# Nanobody mutations against a VRR-NUC domain-containing protein

Target sequence: MTARALIREAKRERKGVPMNETAVHVAILEYLRHVLPDTHKVLHIPNAPRSAITGARLKRMGMMAGAPDLQIIRPAGRIAFIEVKAEGGRLSPEQKAFRDWCLSMGVPHCTARRIEDARDFLIDERFPTKEASL

Starting nanobody, numbered sequentially along the chain: QVQLQESGGGLVQAGGSLRLSCAASGRSIKDFDVGWYRQAPGKERELVATITVGGAIDYADSVRGRFTIARDNAKNTVYLQMNSLNPEDTAVYYCNALLRVLGTYDRSEYWGQGTQVTVSS

A model of the two together, with the target as the first chain:
């Protein structure tokens, strides 16, 4: 399936049924996996514990409140982050703090509510994607 | 503020090589992230190689291992060495410079006029 087809499919789904955050996350991840060069890796950063007990344990192990959902590693040790939100979703104070720190340090960061947001981010940050970036 | 002039395009047989140059004038190219884009007839423009002000380099998968981007700030020029060319590399190649100066949000973008590369089988 091409990047354009993934975008068209996501648009059809949004018009029929609103996408929850997990659905947006999976759609964006599928898009990134199709368009990023082989020299790039996309990782999910687990940051949503299922219970207070699990959350406390993960925090001791280094889980950071406000960490973005997705991390992209690219050549020369560069890194970029994507925070995924459902339509209308807002950043938490911790997510805003993480974003602001990234931007102050020159680490690219985007908040994405749809595939198009991730696409525009890749264009702005000069990722050489496999599909033409519109 | 900056003008970009591409050169080095032309007709070449499959398996051949070309070197494209992007000469900048009006301002030093050192302040810019520079990318080479290409557009084949009926296709969308694609980024094939990029080099940042700090020297970080990316290539599209379709050209990695065959193309090499290089910056020469002393000559105010960015090069694209293209080896092992095949007919699918046929396109107009454009140089793009994106301003990256600390302490400013000026992200001015400049394009060259393009140079035609044609690879015959």

All structures and outcomes here are computed predictions, untested by experiment.

## p.Ala56Trp and p.Asp58Trp

In the nanobody's CDR2, Ala56 rests against target Arg78, while Asp58 forms salt bridges with target Arg74 and Arg78. What happens when both become tryptophan?

Prediction: The pair is predicted to weaken binding greatly, leaving no reliable pose. Lost charge pairing, added bulk or both may be responsible. The starting nanobody remains the working design.

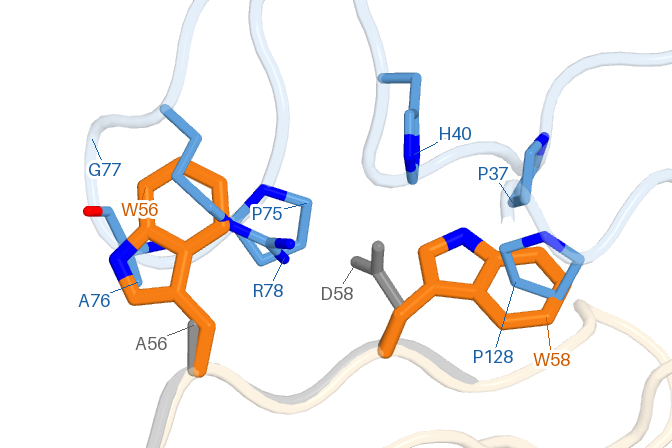
Mutations p.Ala56Trp and p.Asp58Trp on the earlier pose near target Pro75, Arg78 and Pro128, with old side chains gray, new ones orange and target residues blue. Only one of the repeated predictions is pictured each time, with dashes for its possible hydrogen bonds; only those that persist from model to model count as bonds in the text.

## p.Ile57Ala

Ile57 in CDR2 only grazes target Pro75 and Arg78. Does shortening it matter?

Prediction: The predicted effect is neutral, and the mutation is not kept. Ala57 grazes the same residues, suggesting that the larger side chain adds little. New polar contacts elsewhere, including nanobody Arg100 with target Glu125, bring no net gain.

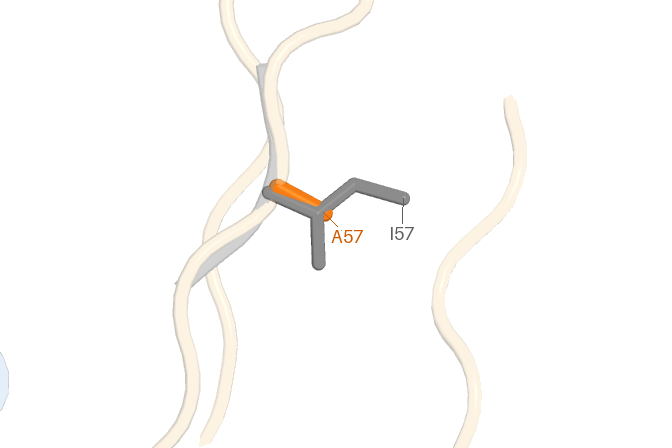
Mutation p.Ile57Ala, with no target residue close enough to draw.

## p.Asp58Ala and p.Glu109Asp

Asp58 pairs with target Arg74 and Arg78, and Glu109 in CDR3 with target Arg126. What follows from removing one acid and shortening the other?

Prediction: This mutant is predicted to destabilize the complex severely and is dropped. No convincing pose emerges. Losing Asp58's charge is the likelier cause, since Asp109 is still acidic, but neither change is isolated.

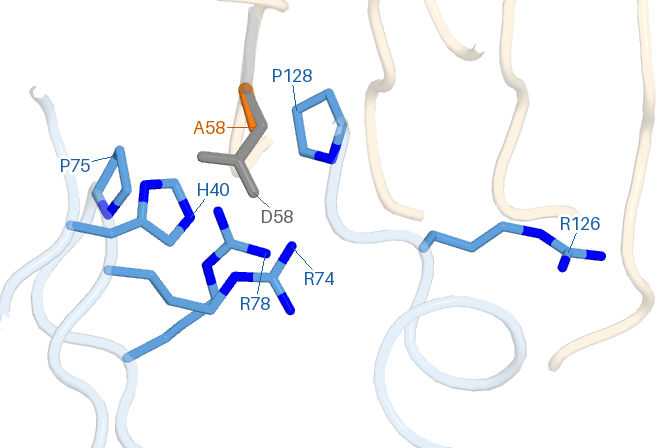
Mutation p.Asp58Ala on the earlier pose near target Arg74, Arg78 and Pro128.

## p.Leu98Asn

Leu98 in CDR3 lightly touches target Arg126. How does a polar side chain fare here?

Prediction: It is expected to hurt badly, with no dependable pose, and is discarded. So light a contact hardly explains this; leucine may also support the shape of CDR3.

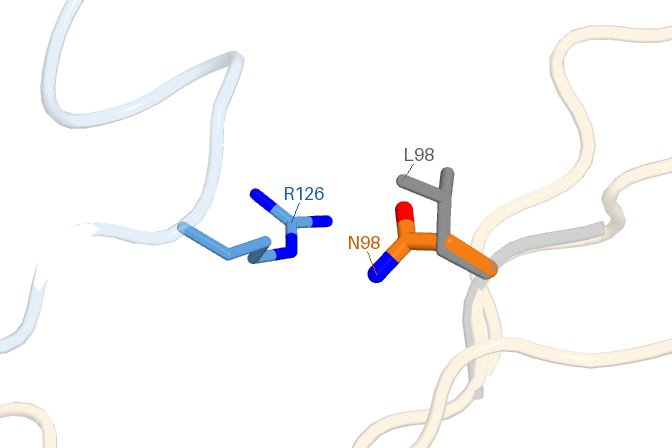
Mutation p.Leu98Asn on the earlier pose beside target Arg126.

## p.Ile57Gln and p.Arg100Asp

Ile57 brushes target Pro75 and Arg78, and Arg100 in CDR3 brushes target Asp124 and Glu125. What do a polar residue at 57 and a charge reversal at 100 do?

Prediction: Together they are predicted to impair binding sharply and are set aside. The placement becomes uncertain. Asp100 would face two target acids, so repulsion is plausible, though Gln57 could contribute.

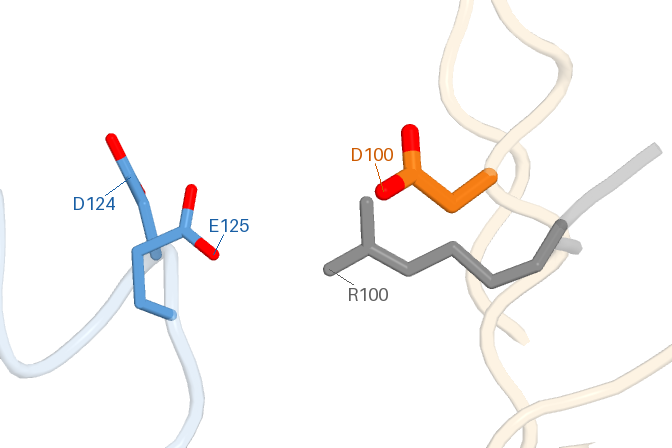
Mutation p.Arg100Asp on the earlier pose near target Asp124 and Glu125.

## p.Tyr59Val and p.Asn96Tyr

Tyr59 in CDR2 skims target Pro37 and Pro128, while Asn96 in CDR3 skims target Arg126. What if the first shrinks and the second grows?

Prediction: The predicted effect is strongly negative, and the working design stands. No pose is trustworthy. Tyr96 might crowd target Arg126, or Val59 might support CDR2 poorly.

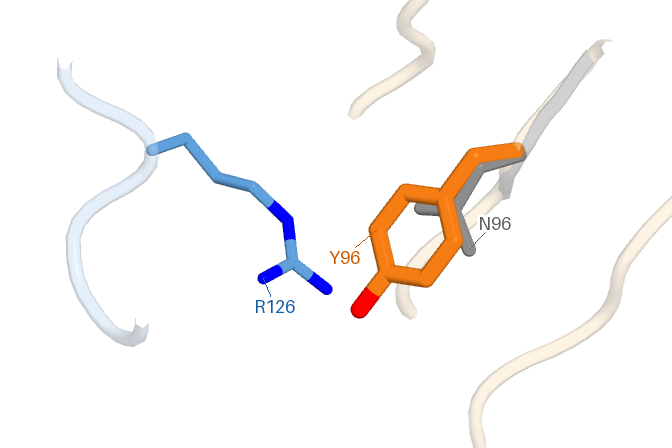
Mutation p.Asn96Tyr on the earlier pose beside target Arg126.

## p.Arg100Asp

Arg100 lies at the edge of target Asp124 and Glu125. What does reversing its charge do alone?

Prediction: This mutation is predicted to weaken binding greatly and is not retained. The pose is again unresolved, so Asp100 suffices without Gln57, probably because this acidic patch repels another acid.

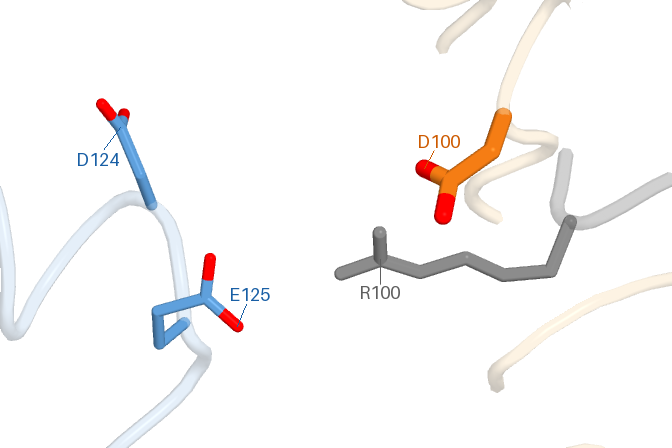
Mutation p.Arg100Asp on the earlier pose facing target Asp124 and Glu125.

## p.Asp106Leu

Asp106 in CDR3 has no lasting contact with the target. Does a hydrophobic replacement make a difference?

Prediction: It is predicted to strengthen binding, and this mutant becomes the working design. Leu106 makes no lasting contact either, but nanobody Arg100 now pairs with target Glu125, Tyr105 packs against target Leu103, and Arg107 hydrogen-bonds to the backbone of target Asp124. Removing a negative charge may help CDR3 settle beside the acidic patch. The explanation is incomplete, since p.Ile57Ala gained the same arginine contacts without benefit.

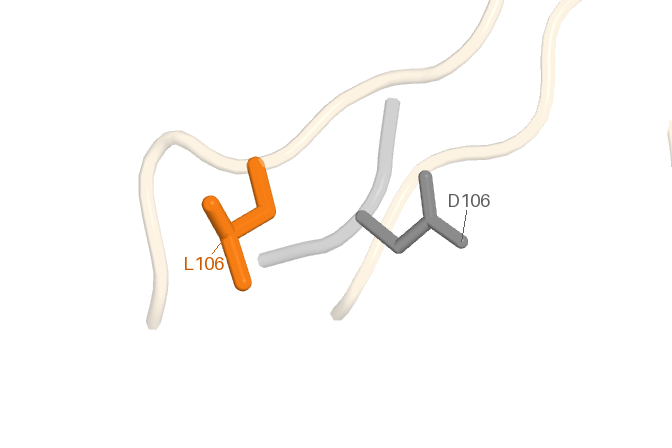
Mutation p.Asp106Leu, with the old nanobody laid onto the new pose and no target residue close enough to draw.

## p.Leu102Gln and p.Thr104Ile

In CDR3, Leu102 grazes the target from Leu103 to Gly106, and Thr104 grazes target Leu103. What if the nonpolar position turns polar and the polar one nonpolar?

Prediction: The swap is expected to hurt considerably and is abandoned. No credible pose is found. These faint contacts do not explain why; an altered loop shape is one possibility.

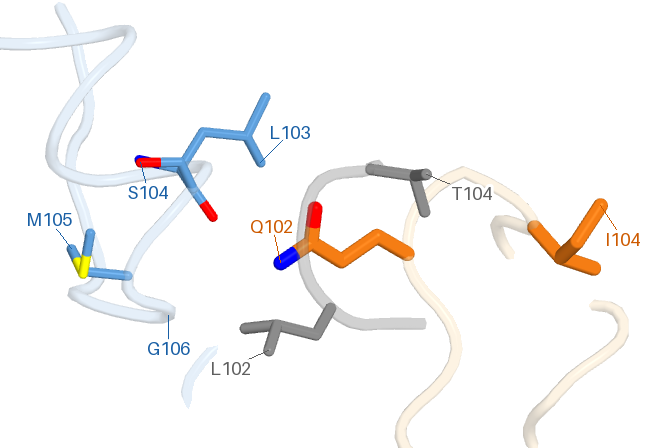
Mutations p.Leu102Gln and p.Thr104Ile on the earlier pose near target Leu103 to Gly106.

## p.Tyr105Thr and p.Glu109Asp

Nanobody Tyr105 packs against target Leu103, and Glu109 forms a salt bridge with target Arg126. How do smaller side chains fare at both?

Prediction: The pair is predicted to improve binding and joins Leu106 in the working design. Thr105 has only slight contact with target Leu103, while Asp109 keeps the salt bridge. The shorter acid may fit more snugly, or losing the ring may ease the loop, but neither mutation can claim the credit alone.

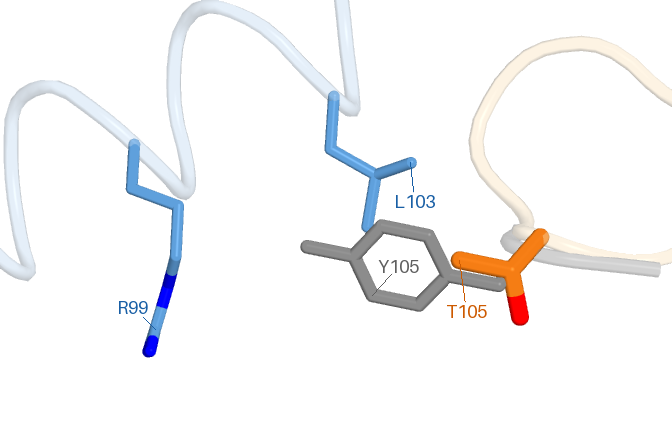
Mutation p.Tyr105Thr near target Arg99 and Leu103.

## p.Leu102Ile and p.Arg107His

Leu102 brushes target Ser104 to Gly106. In the same loop, Arg107 hydrogen-bonds to the backbone of target Asp124 and pairs with target Glu125. What do isoleucine and histidine change?

Prediction: Predicted binding is about the same, so neither is kept. His107 loses steady contact, while Ile102 packs against target Gly106 and nanobody Gly103 gains a backbone hydrogen bond with target Leu103. Gains may offset losses, or Arg107 may be dispensable.

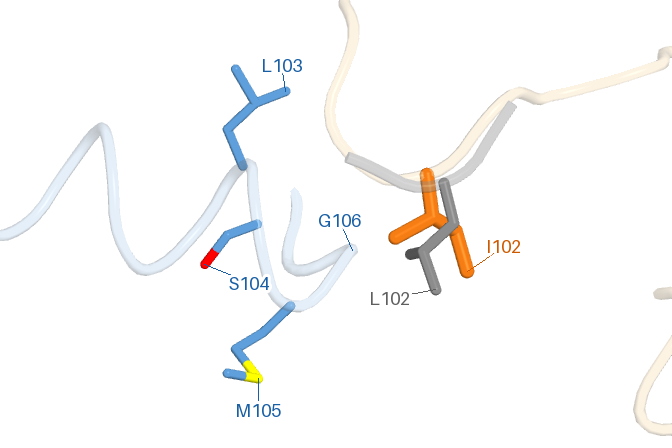
Mutation p.Leu102Ile near target Leu103 to Gly106.

## p.Ile57Thr and p.Leu102Pro

Ile57 skims target Pro75 and Arg78, and Leu102 skims target Ser104 to Gly106. What is the effect of threonine and proline, respectively?

Prediction: Little change is expected, and the working design stays. Thr57 keeps its faint contacts and Pro102 has no steady ones, suggesting that both positions are peripheral. Nanobody Asp58 trades its salt bridge with target Arg78 for a hydrogen bond to target His40.

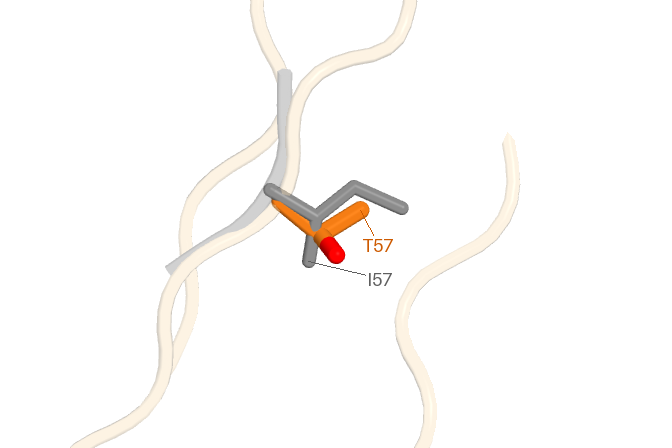
Mutation p.Ile57Thr, with no target residue close enough to draw.

## p.Leu98Tyr and p.Asp109Glu

Leu98 now packs against target Arg126, which also pairs with nanobody Asp109. What happens when both nanobody side chains grow?

Prediction: A large destabilization of the complex is predicted, and the mutant is dropped. Its pose cannot be trusted. Glu109 was accommodated in earlier designs, so crowding by Tyr98 is the likelier cause.

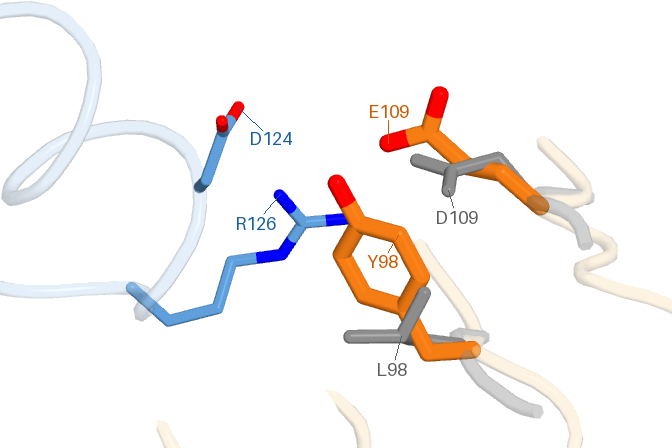
Mutations p.Leu98Tyr and p.Asp109Glu on the earlier pose near target Asp124 and Arg126.

## p.Arg100Asn and p.Asp109Trp

Arg100 forms a salt bridge with target Glu125, and Asp109 forms one with target Arg126. How do uncharged replacements fare?

Prediction: They are predicted to impair binding severely and are not adopted. No reliable pose remains. Neither can form a salt bridge and tryptophan adds bulk, which probably accounts for the loss.

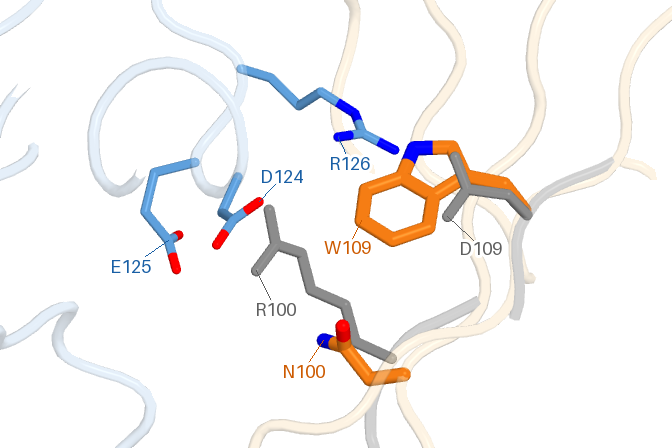
Mutations p.Arg100Asn and p.Asp109Trp on the earlier pose near target Asp124, Glu125 and Arg126.

## p.Leu102Ile and p.Asp109Glu

Leu102 lightly touches target Ser104 to Gly106, and Asp109 pairs with target Arg126. What do two conservative substitutions do?

Prediction: The predicted effect is neutral, leaving the working design unchanged. Ile102 keeps the light contacts, and Glu109 only grazes target Arg126. The backbone hydrogen bond between nanobody Gly103 and target Leu103 reappears and may compensate. Tolerance of Glu109 here also points to Tyr98 as the earlier problem.

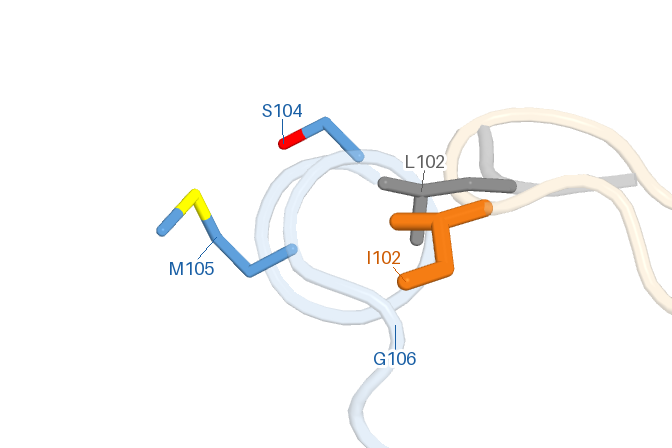
Mutation p.Leu102Ile near target Ser104, Met105 and Gly106.

## The final design

The best design carries p.Tyr105Thr, p.Asp106Leu and p.Glu109Asp. It is predicted to bind far better than the starting nanobody, with moderate confidence in the modelled interface.

Final sequence: QVQLQESGGGLVQAGGSLRLSCAASGRSIKDFDVGWYRQAPGKERELVATITVGGAIDYADSVRGRFTIARDNAKNTVYLQMNSLNPEDTAVYYCNALLRVLGTTLRSDYWGQGTQVTVSS

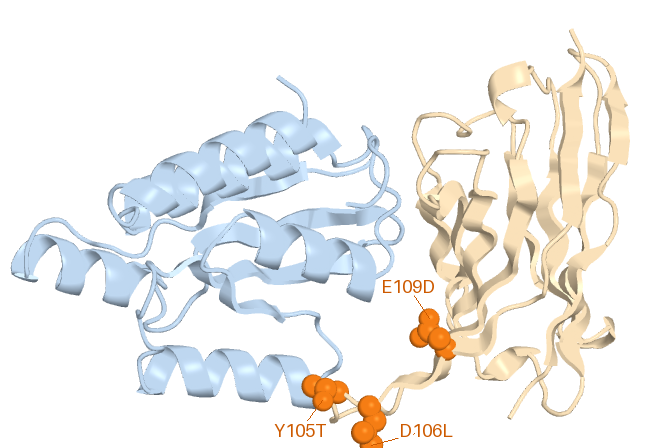
The final complex, with the target pale blue, the nanobody pale orange and the changed side chains as orange spheres.

## What this target wants from a binder

The predictions favor complementary charges: aspartate at nanobody position 58 for target Arg74 and Arg78, arginine at 100 for target Glu125, and an acid at 109 for target Arg126. Around that target arginine, nanobody Tyr37 and Asn96 supply hydrogen bonds, while Leu47 and Leu98 supply packing. Framework Asp61 pairs with target Lys130, although no framework position was varied.

Leucine is favored over aspartate at nanobody position 106, apparently indirectly, and Thr105 is favored together with Asp109. Positions 57, 102 and 107 tolerate some substitutions.

The predictions argue against an acid at 100 or asparagine at 98. Less certainly, because these changes came in pairs, they disfavor removing the charges at 58, 100 or 109, adding aromatic bulk at 56, 96 or 98, and combining Gln102 with Ile104.